Antibody Fv substitutions against a BON domain-containing protein

The target is a BON domain-containing protein from Planctomycetota.

Target sequence: MPLVIADSTPDNLCRRIEASIQRVVEVHDFSCSVEDGKLILRGQVESRDDALMCVVVARSVPGVETIVSDIKVLG

Starting binder, with VH and VL each numbered sequentially: VH: EVQLVESGAEVKKPGSSVKVSCKASGDNFRYLPLSWVRQAPGQGLEWMGGILPLIQATNYAQKFQGRVTITADESTSTAYMELSSLRSEDTAVYYCARLRVMEASGGTYILVMDVWGQGTTVTVSS VL: QSALTQPASVSGSLGQSVTISCTGSSSDVGRYNYVSWYQQHPGKAPNLMIYDTNRASGVSNRFSGSKSGNTASLTISGLQAEDEADYYCSSDERGLYNVFGGGTKLTVL

This is the structural model for those sequences.
């Protein structure tokens, strides 16, 4: 039975988002979930530039729409 | 402050291709999401596609899918938009623009085009 | 179906106020709550004026943005000659996508 995997399912999107972010930004305790139709990013970073970069990277993943960031800046 | 400088005007024949460049000032190019927007004479703005150079991620408008290719070269801080199989209706000014993340109401993040190149005129005629 | 509808033209007299509307389809509710506005003078690149309901850096407080339902509005008070331009609303989509309205030509009388 052939498996057809939809790239835009919430779990698949969050896995791809995490993989993309962790390659380029150091984020501690990263998590991604879908709540009320929105993708919620959580974790801790060292700067506001890193926090905004997480949003940019997430938005560049195919299928991603609304992003709400709950990433905290340490410091 | 980011500045975007585009390549010079082009005159092309139908059926050919054009490759417009957009050079960004500064040393953070790989972190600059960029988009391409065109405007035919007397017409409105039309989004074509965008790229995040950091991971080479691209998005294209459906209208241009298959004809447009957007690339980025980090070593020269330059993005490129190539449009193939040109037709007369592709005559337009082609802009590159920097996408910036802004916080909107409700904790939502949106992308806006806050820095624009000067535009490249491409004329397609026999 | 994502289309942003703007009036083709609006006009106003010096010193008065004008409002330009930008309406998304009802099928876009929830995706297009956040509209940005660009001003374009002839021969020039567009310039970001409003993102959501906030003024971009350096933009005069004569420009304000508001929204209700599927409609965003740009209001320009105290009209001046240099406000005569084309105005575009825009909404971001998925990914890096953006969509523009058809544009509104503002004439200052």

All structures and binding effects described here are computed predictions, not laboratory measurements.

1. Q: My budget covers only designs that improve binding. Does VL R94->G/G95->I qualify? A: It doesn't; predicted binding goes down. In CDR-L3, glycine at 94 gives up arginine's packing and salt bridge with target E65. VL I95 gains contact with target P62 and still bonds to target R59, but loses the backbone hydrogen bond to target V64. VL E93 also loses its bond to target R59. Either substitution could be responsible.

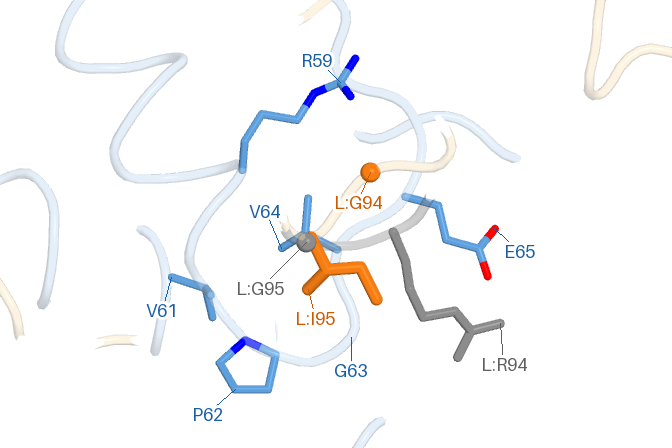
VL R94->G/G95->I near target R59, P62, V64 and E65, with old side chains gray, new ones orange and target residues blue. In every panel, a dashed line is a polar contact in that particular model; the text goes by what most predictions agree on, which may be fewer bonds.

2. Q: Does VH L54->I/V101->A damage binding? A: It doesn't; modelled binding improves, and this design becomes the parent. In CDR-H2, isoleucine rests against target V24 as leucine does. In CDR-H3, alanine only grazes target V55 and V56, where valine packs. With no new interaction, the contacts do not explain the gain.

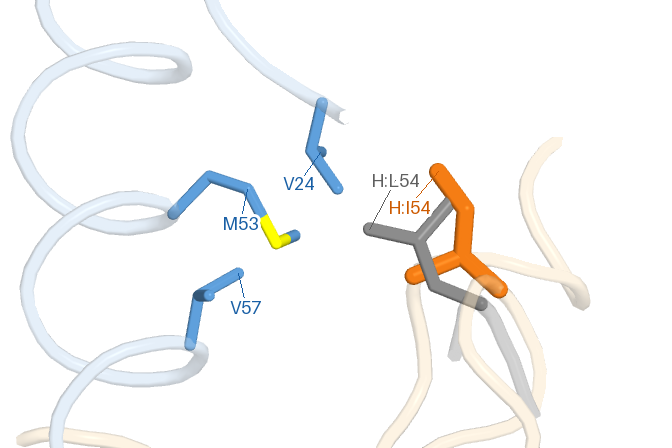
VH L54->I beside target V24, M53 and V57.

3. Q: Does VH P33->L/I55->W weaken the interaction? A: Yes, it is predicted to. Leucine in CDR-H1 keeps proline's contact with target V56. In CDR-H2, tryptophan replaces a loosely engaged isoleucine and lies against target S20, R23 and V57, while VH L52 loses target V56 and V57. The added bulk may displace useful hydrophobic packing.

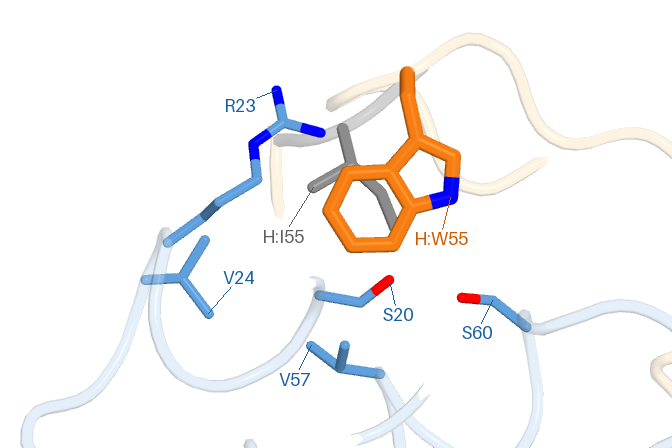
VH I55->W with target S20, R23, V24 and V57.

4. Q: In which direction does VH N59->W/Y109->D push binding? A: Steeply downward in the prediction, and the binder docks differently. Tryptophan gives CDR-H2 a new contact with target V56. In CDR-H3, tyrosine's packing against target L52, V55 and S69 gives way to aspartate's salt bridge with target R48, and the backbone hydrogen bond moves from target I67 to S69. A small charged group probably suits this largely nonpolar patch poorly, though the tryptophan may contribute.

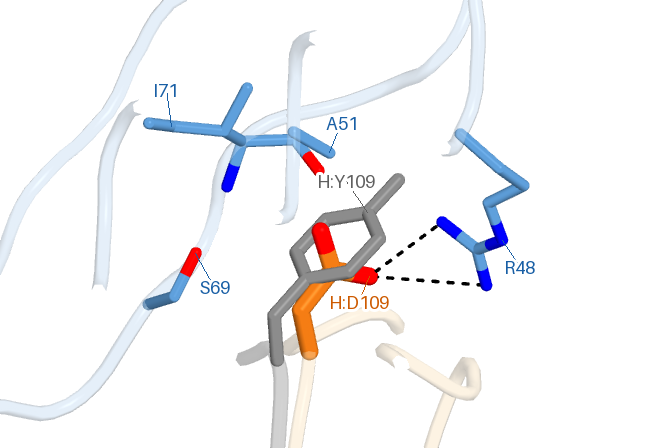
VH Y109->D near target R48 and S69, with the parent laid onto the new pose.

5. Q: Which binds more strongly, VH L52->R/T108->S or the parent? A: The parent, by a wide predicted margin. There, VH L52 sits against target V56 and V57, and VH T108 against target T66. The variant cannot be placed reliably, so its contacts are unknown. Putting a long, charged arginine against two valines is a plausible cause.

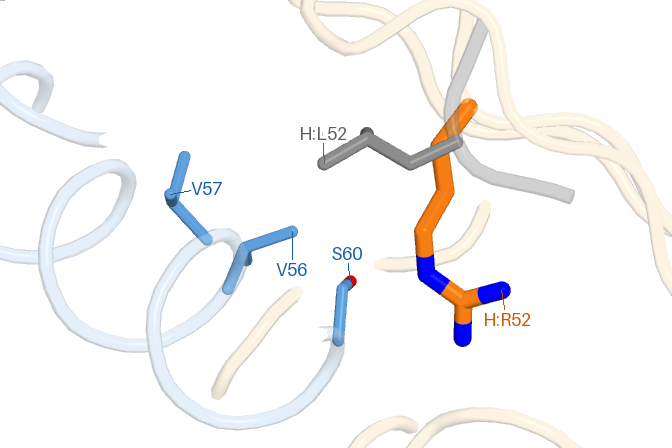
The site of VH L52->R with target V56, V57 and S60.

6. Q: Does VH Y109->M/VL R94->Y sacrifice binding strength? A: No, computed strength is preserved, and the parent stays. Methionine loses target L52 but keeps target V55, S69 and the backbone bond to I67, suggesting that a flexible hydrophobic chain can stand in for the ring. VL Y94 adds target P62 and V64 to the E65 contact. VL D92 gains a backbone bond to target R59 as VL G95 loses one.

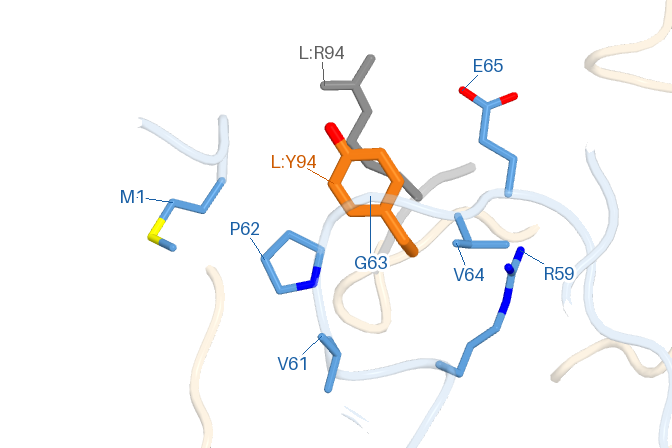
VL R94->Y beside target P62, V64 and E65.

7. Q: If only improved binding earns a place in the budget, does VH P33->I/Y109->N qualify? A: It doesn't; binding is expected to fall. Isoleucine retains the contact with target V56. Asparagine keeps target V55 and the backbone bond to target I67, but no longer covers target L52 or S69. VH Y31 newly touches target D49. A short polar residue at VH 109, extra bulk at VH 33, or both may explain the decline.

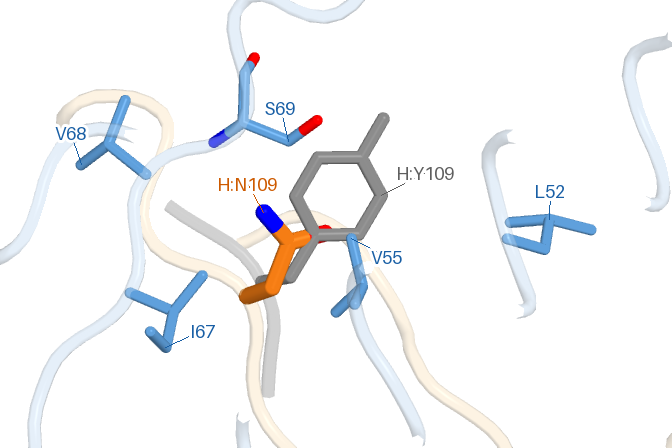
VH Y109->N among target L52, V55, I67 and S69.

8. Q: Is VH G106->D/L111->I damaging to binding? A: It is; predicted binding suffers. Both sites lie in CDR-H3. Aspartate turns a glancing contact with target V68 into a salt bridge with target K38, and isoleucine meets target R59 as leucine does. The contacts show no clear cause, although losing glycine's flexibility or branching closer to the backbone could strain the loop.

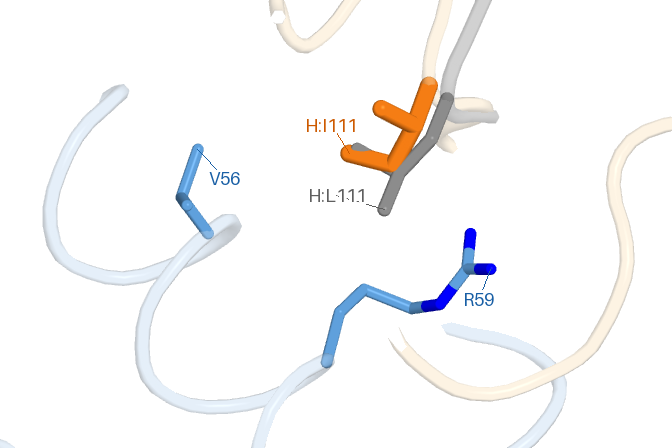
VH L111->I next to target V56 and R59.

9. Q: Does VH I55->M/VL L96->G weaken the interaction? A: No, the modelled interaction is essentially unaffected, and neither substitution is kept. Methionine reaches target S20, whereas isoleucine only skims target R23, V24 and S60. VL 96 makes marginal contact as either residue, and VL G95 loses a backbone bond to target R59. Both original side chains seem to contribute little in this parent.

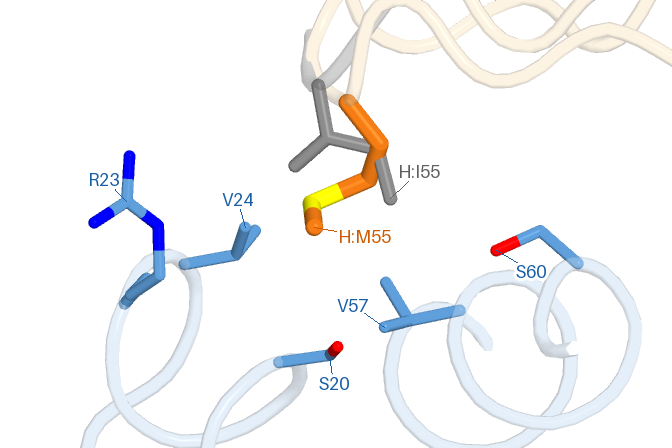
VH I55->M near target S20, R23, V24 and S60.

10. Q: Which way does VH Y31->R/VL R94->G move binding? A: Upward, by prediction, making this the new parent. Arginine in CDR-H1 keeps tyrosine's packing against target M53 and adds salt bridges to target D49 and D50. VH L52 gains target M53, and VH I55 gains target V24. VL G94 gives up target E65, while backbone bonds to target R59 are lost at VL E93 and G95 and gained at VL D92. Matching the acidic pair probably helps, but the arginine is not tested alone.

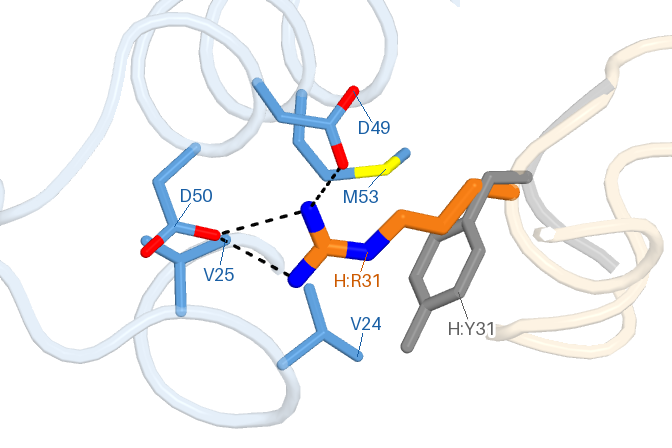
VH Y31->R with target D49, D50 and M53.

11. Q: I can only afford designs that bind better. Does VH I55->S/I110->N qualify? A: It doesn't; computed binding is flat. The small serine loses isoleucine's contact with target V24. Asparagine in CDR-H3 just brushes target R59 from a previously unengaged position. A new salt bridge from VL R31 to target D36 and a backbone bond from VL Y32 to target T66 may offset the lost packing.

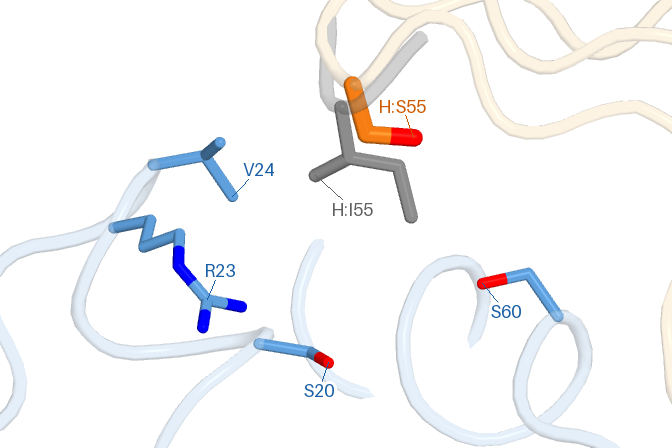
VH I55->S beside target S20, R23, V24 and S60.

12. Q: Does VH N28->Y/I54->L harm binding? A: It doesn't; predicted binding is stable, and the parent remains. Tyrosine in CDR-H1 drops a faint contact with target D49, and the restored leucine still meets target V24. New VH contacts with target P2, L3 and S60 bring no net gain. VH 54 appears to accept either hydrophobic isomer.

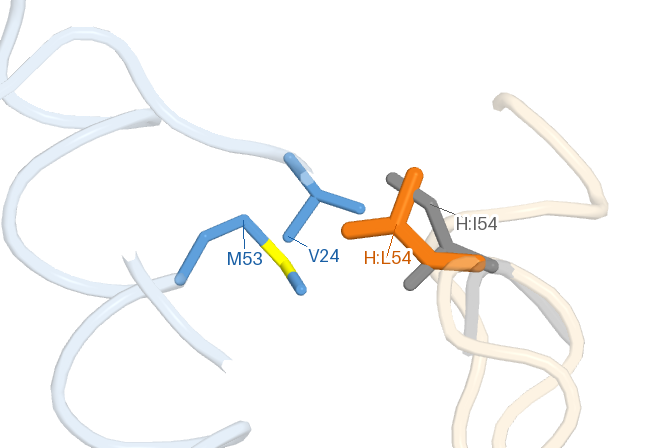
VH I54->L next to target V24 and M53.

13. Q: Does VH R31->P/VL D92->Y loosen the interaction? A: Yes, it weakens in the model. Proline loses the salt bridges to target D49 and D50 and scarcely reaches target M53, which VH L52 also releases. In CDR-L3, tyrosine packs and hydrogen bonds with target R59 but cannot replace aspartate's salt bridge. Lost charge pairing is the likely cause, with each site's share unresolved.

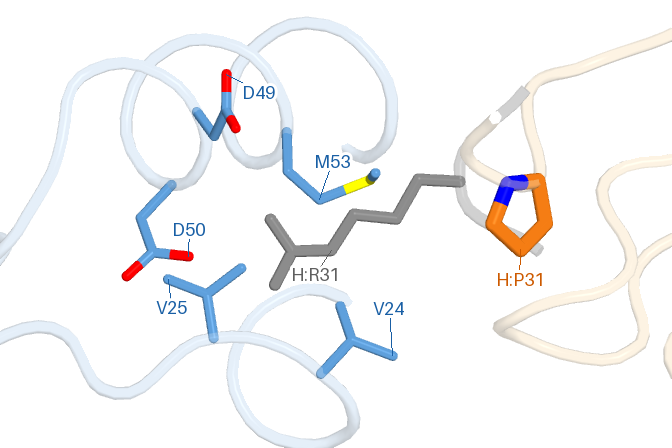
VH R31->P with target D49, D50 and M53.

14. Q: In which direction does VH G106->I/T108->A push binding? A: Nowhere; predicted binding stays put, as does the parent. Isoleucine loses glycine's slight contact with target K38 and V68. Alanine lacks the hydroxyl that bonds to the backbone of target I67. New backbone bonds from VH G107 to target S69 and VL L96 to target R59 may compensate, along with VH Y109 packing against target L52.

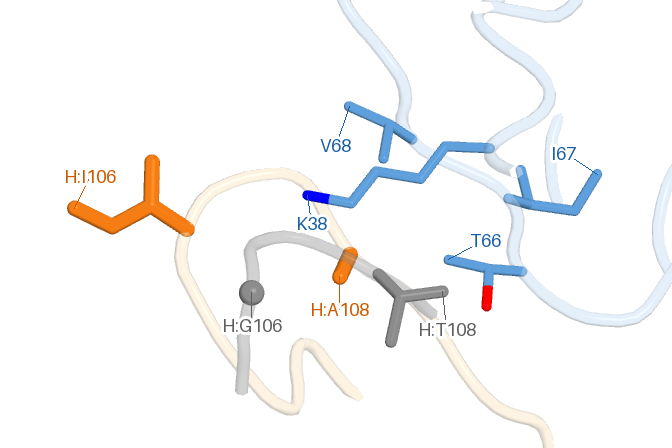
VH G106->I/T108->A along target K38, T66, I67 and V68.

15. Q: How does VL V29->W/G95->K rank against the parent? A: The parent is predicted to bind more strongly. Tryptophan in CDR-L1 finds no lasting contact where valine grazes target E65. Lysine keeps the backbone bond to target R59 and adds contact with target P62, but VL Y97 loses target P2. As in design 1, a side chain at VL 95 may disturb the loop, although the bulky tryptophan could also be responsible.

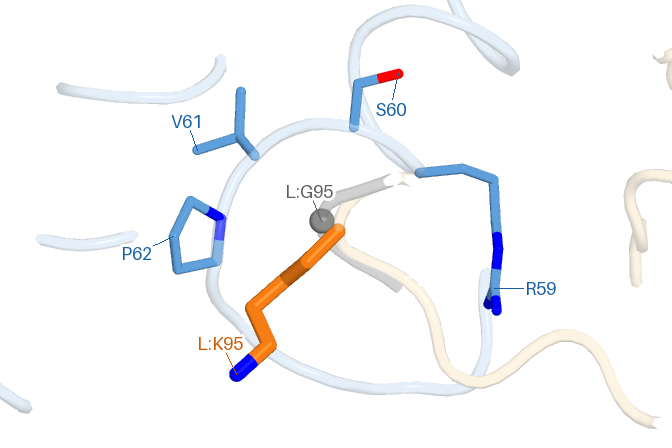
VL G95->K beside target R59, S60, V61 and P62.

16. Q: Does VH P33->A/VL N33->K sacrifice binding strength? A: No, predicted strength improves, and both substitutions carry forward. Alanine eases away from target V56. In CDR-L1, lysine replaces an unengaged asparagine and lies against target E65, though close to the like charge of target R59. VH W47, I55 and N59 gain contacts with target L3, V57 and S60, respectively. The smaller alanine may let VH settle closer, and lysine may suit its acidic neighbor, but neither effect is isolated.

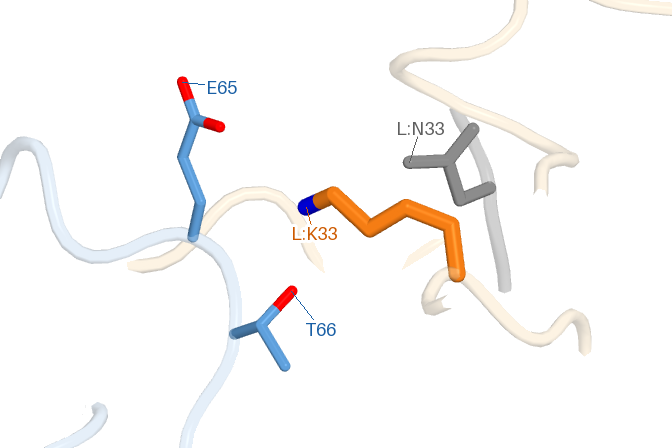
VL N33->K near target E65 and T66.

17. Q: With funds only for stronger binders, does VL Y32->I/E93->L qualify? A: It doesn't; modelled binding drops. Tyrosine in CDR-L1 hydrogen bonds to target D36, packs against target K38 and T66, and bonds to the latter through its backbone. Isoleucine, with neither ring nor hydroxyl, keeps none of this. VL 93 stays marginal either way, so losing the tyrosine seems the likelier cause. CDR-H3 also loses hydrogen bonds to target R48 and S69.

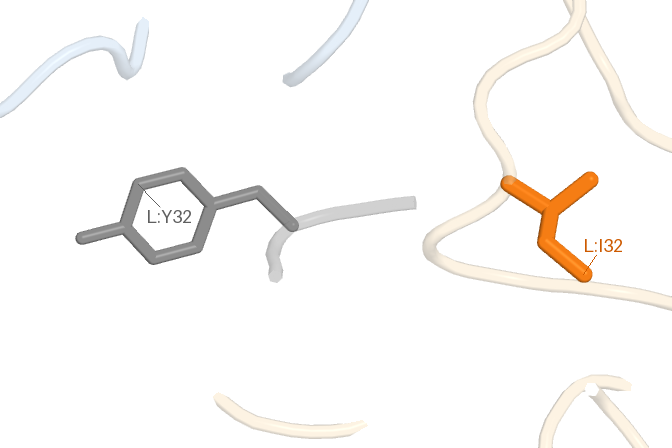
VL Y32->I with the parent laid onto the new pose and no target residue near enough to draw.

The best overall is design 16, predicted to bind far better than the start, with a confidently modelled interface. It carries VH Y31->R/P33->A/L54->I/V101->A and VL N33->K/R94->G.

Final sequence: VH: EVQLVESGAEVKKPGSSVKVSCKASGDNFRRLALSWVRQAPGQGLEWMGGILPIIQATNYAQKFQGRVTITADESTSTAYMELSSLRSEDTAVYYCARLRAMEASGGTYILVMDVWGQGTTVTVSS VL: QSALTQPASVSGSLGQSVTISCTGSSSDVGRYKYVSWYQQHPGKAPNLMIYDTNRASGVSNRFSGSKSGNTASLTISGLQAEDEADYYCSSDEGGLYNVFGGGTKLTVL

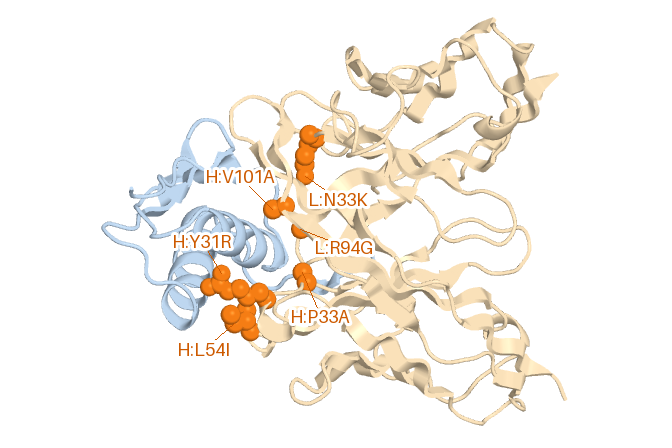
The whole final complex, with the target pale blue, the binder pale orange and side chains that differ from the start as orange spheres.

The predictions favor a hydrophobic center flanked by matched charges, though paired substitutions make each position's preference an inference. Aliphatic VH L52, I54 and I55 cover target V24, M53, V56 and V57, with some latitude at VH 54 and 55. VH 109 favors tyrosine or methionine over target V55, with its backbone bonded to target I67. Around this center, the models favor arginine at VH 31 for target D49 and D50, aspartate at VL 92 and leucine at VH 111 for target R59, and tyrosine at VL 32 for target D36, K38 and T66. Small residues appear to suit VH 33, VH 101 and VL 95.

The predictions argue against arginine at VH 52, short polar residues at VH 109, tryptophan at VH 55 and added bulk at VH 33 or VL 95. An extra salt bridge or contact is no guarantee of better predicted binding, particularly when existing hydrophobic packing is lost along the way.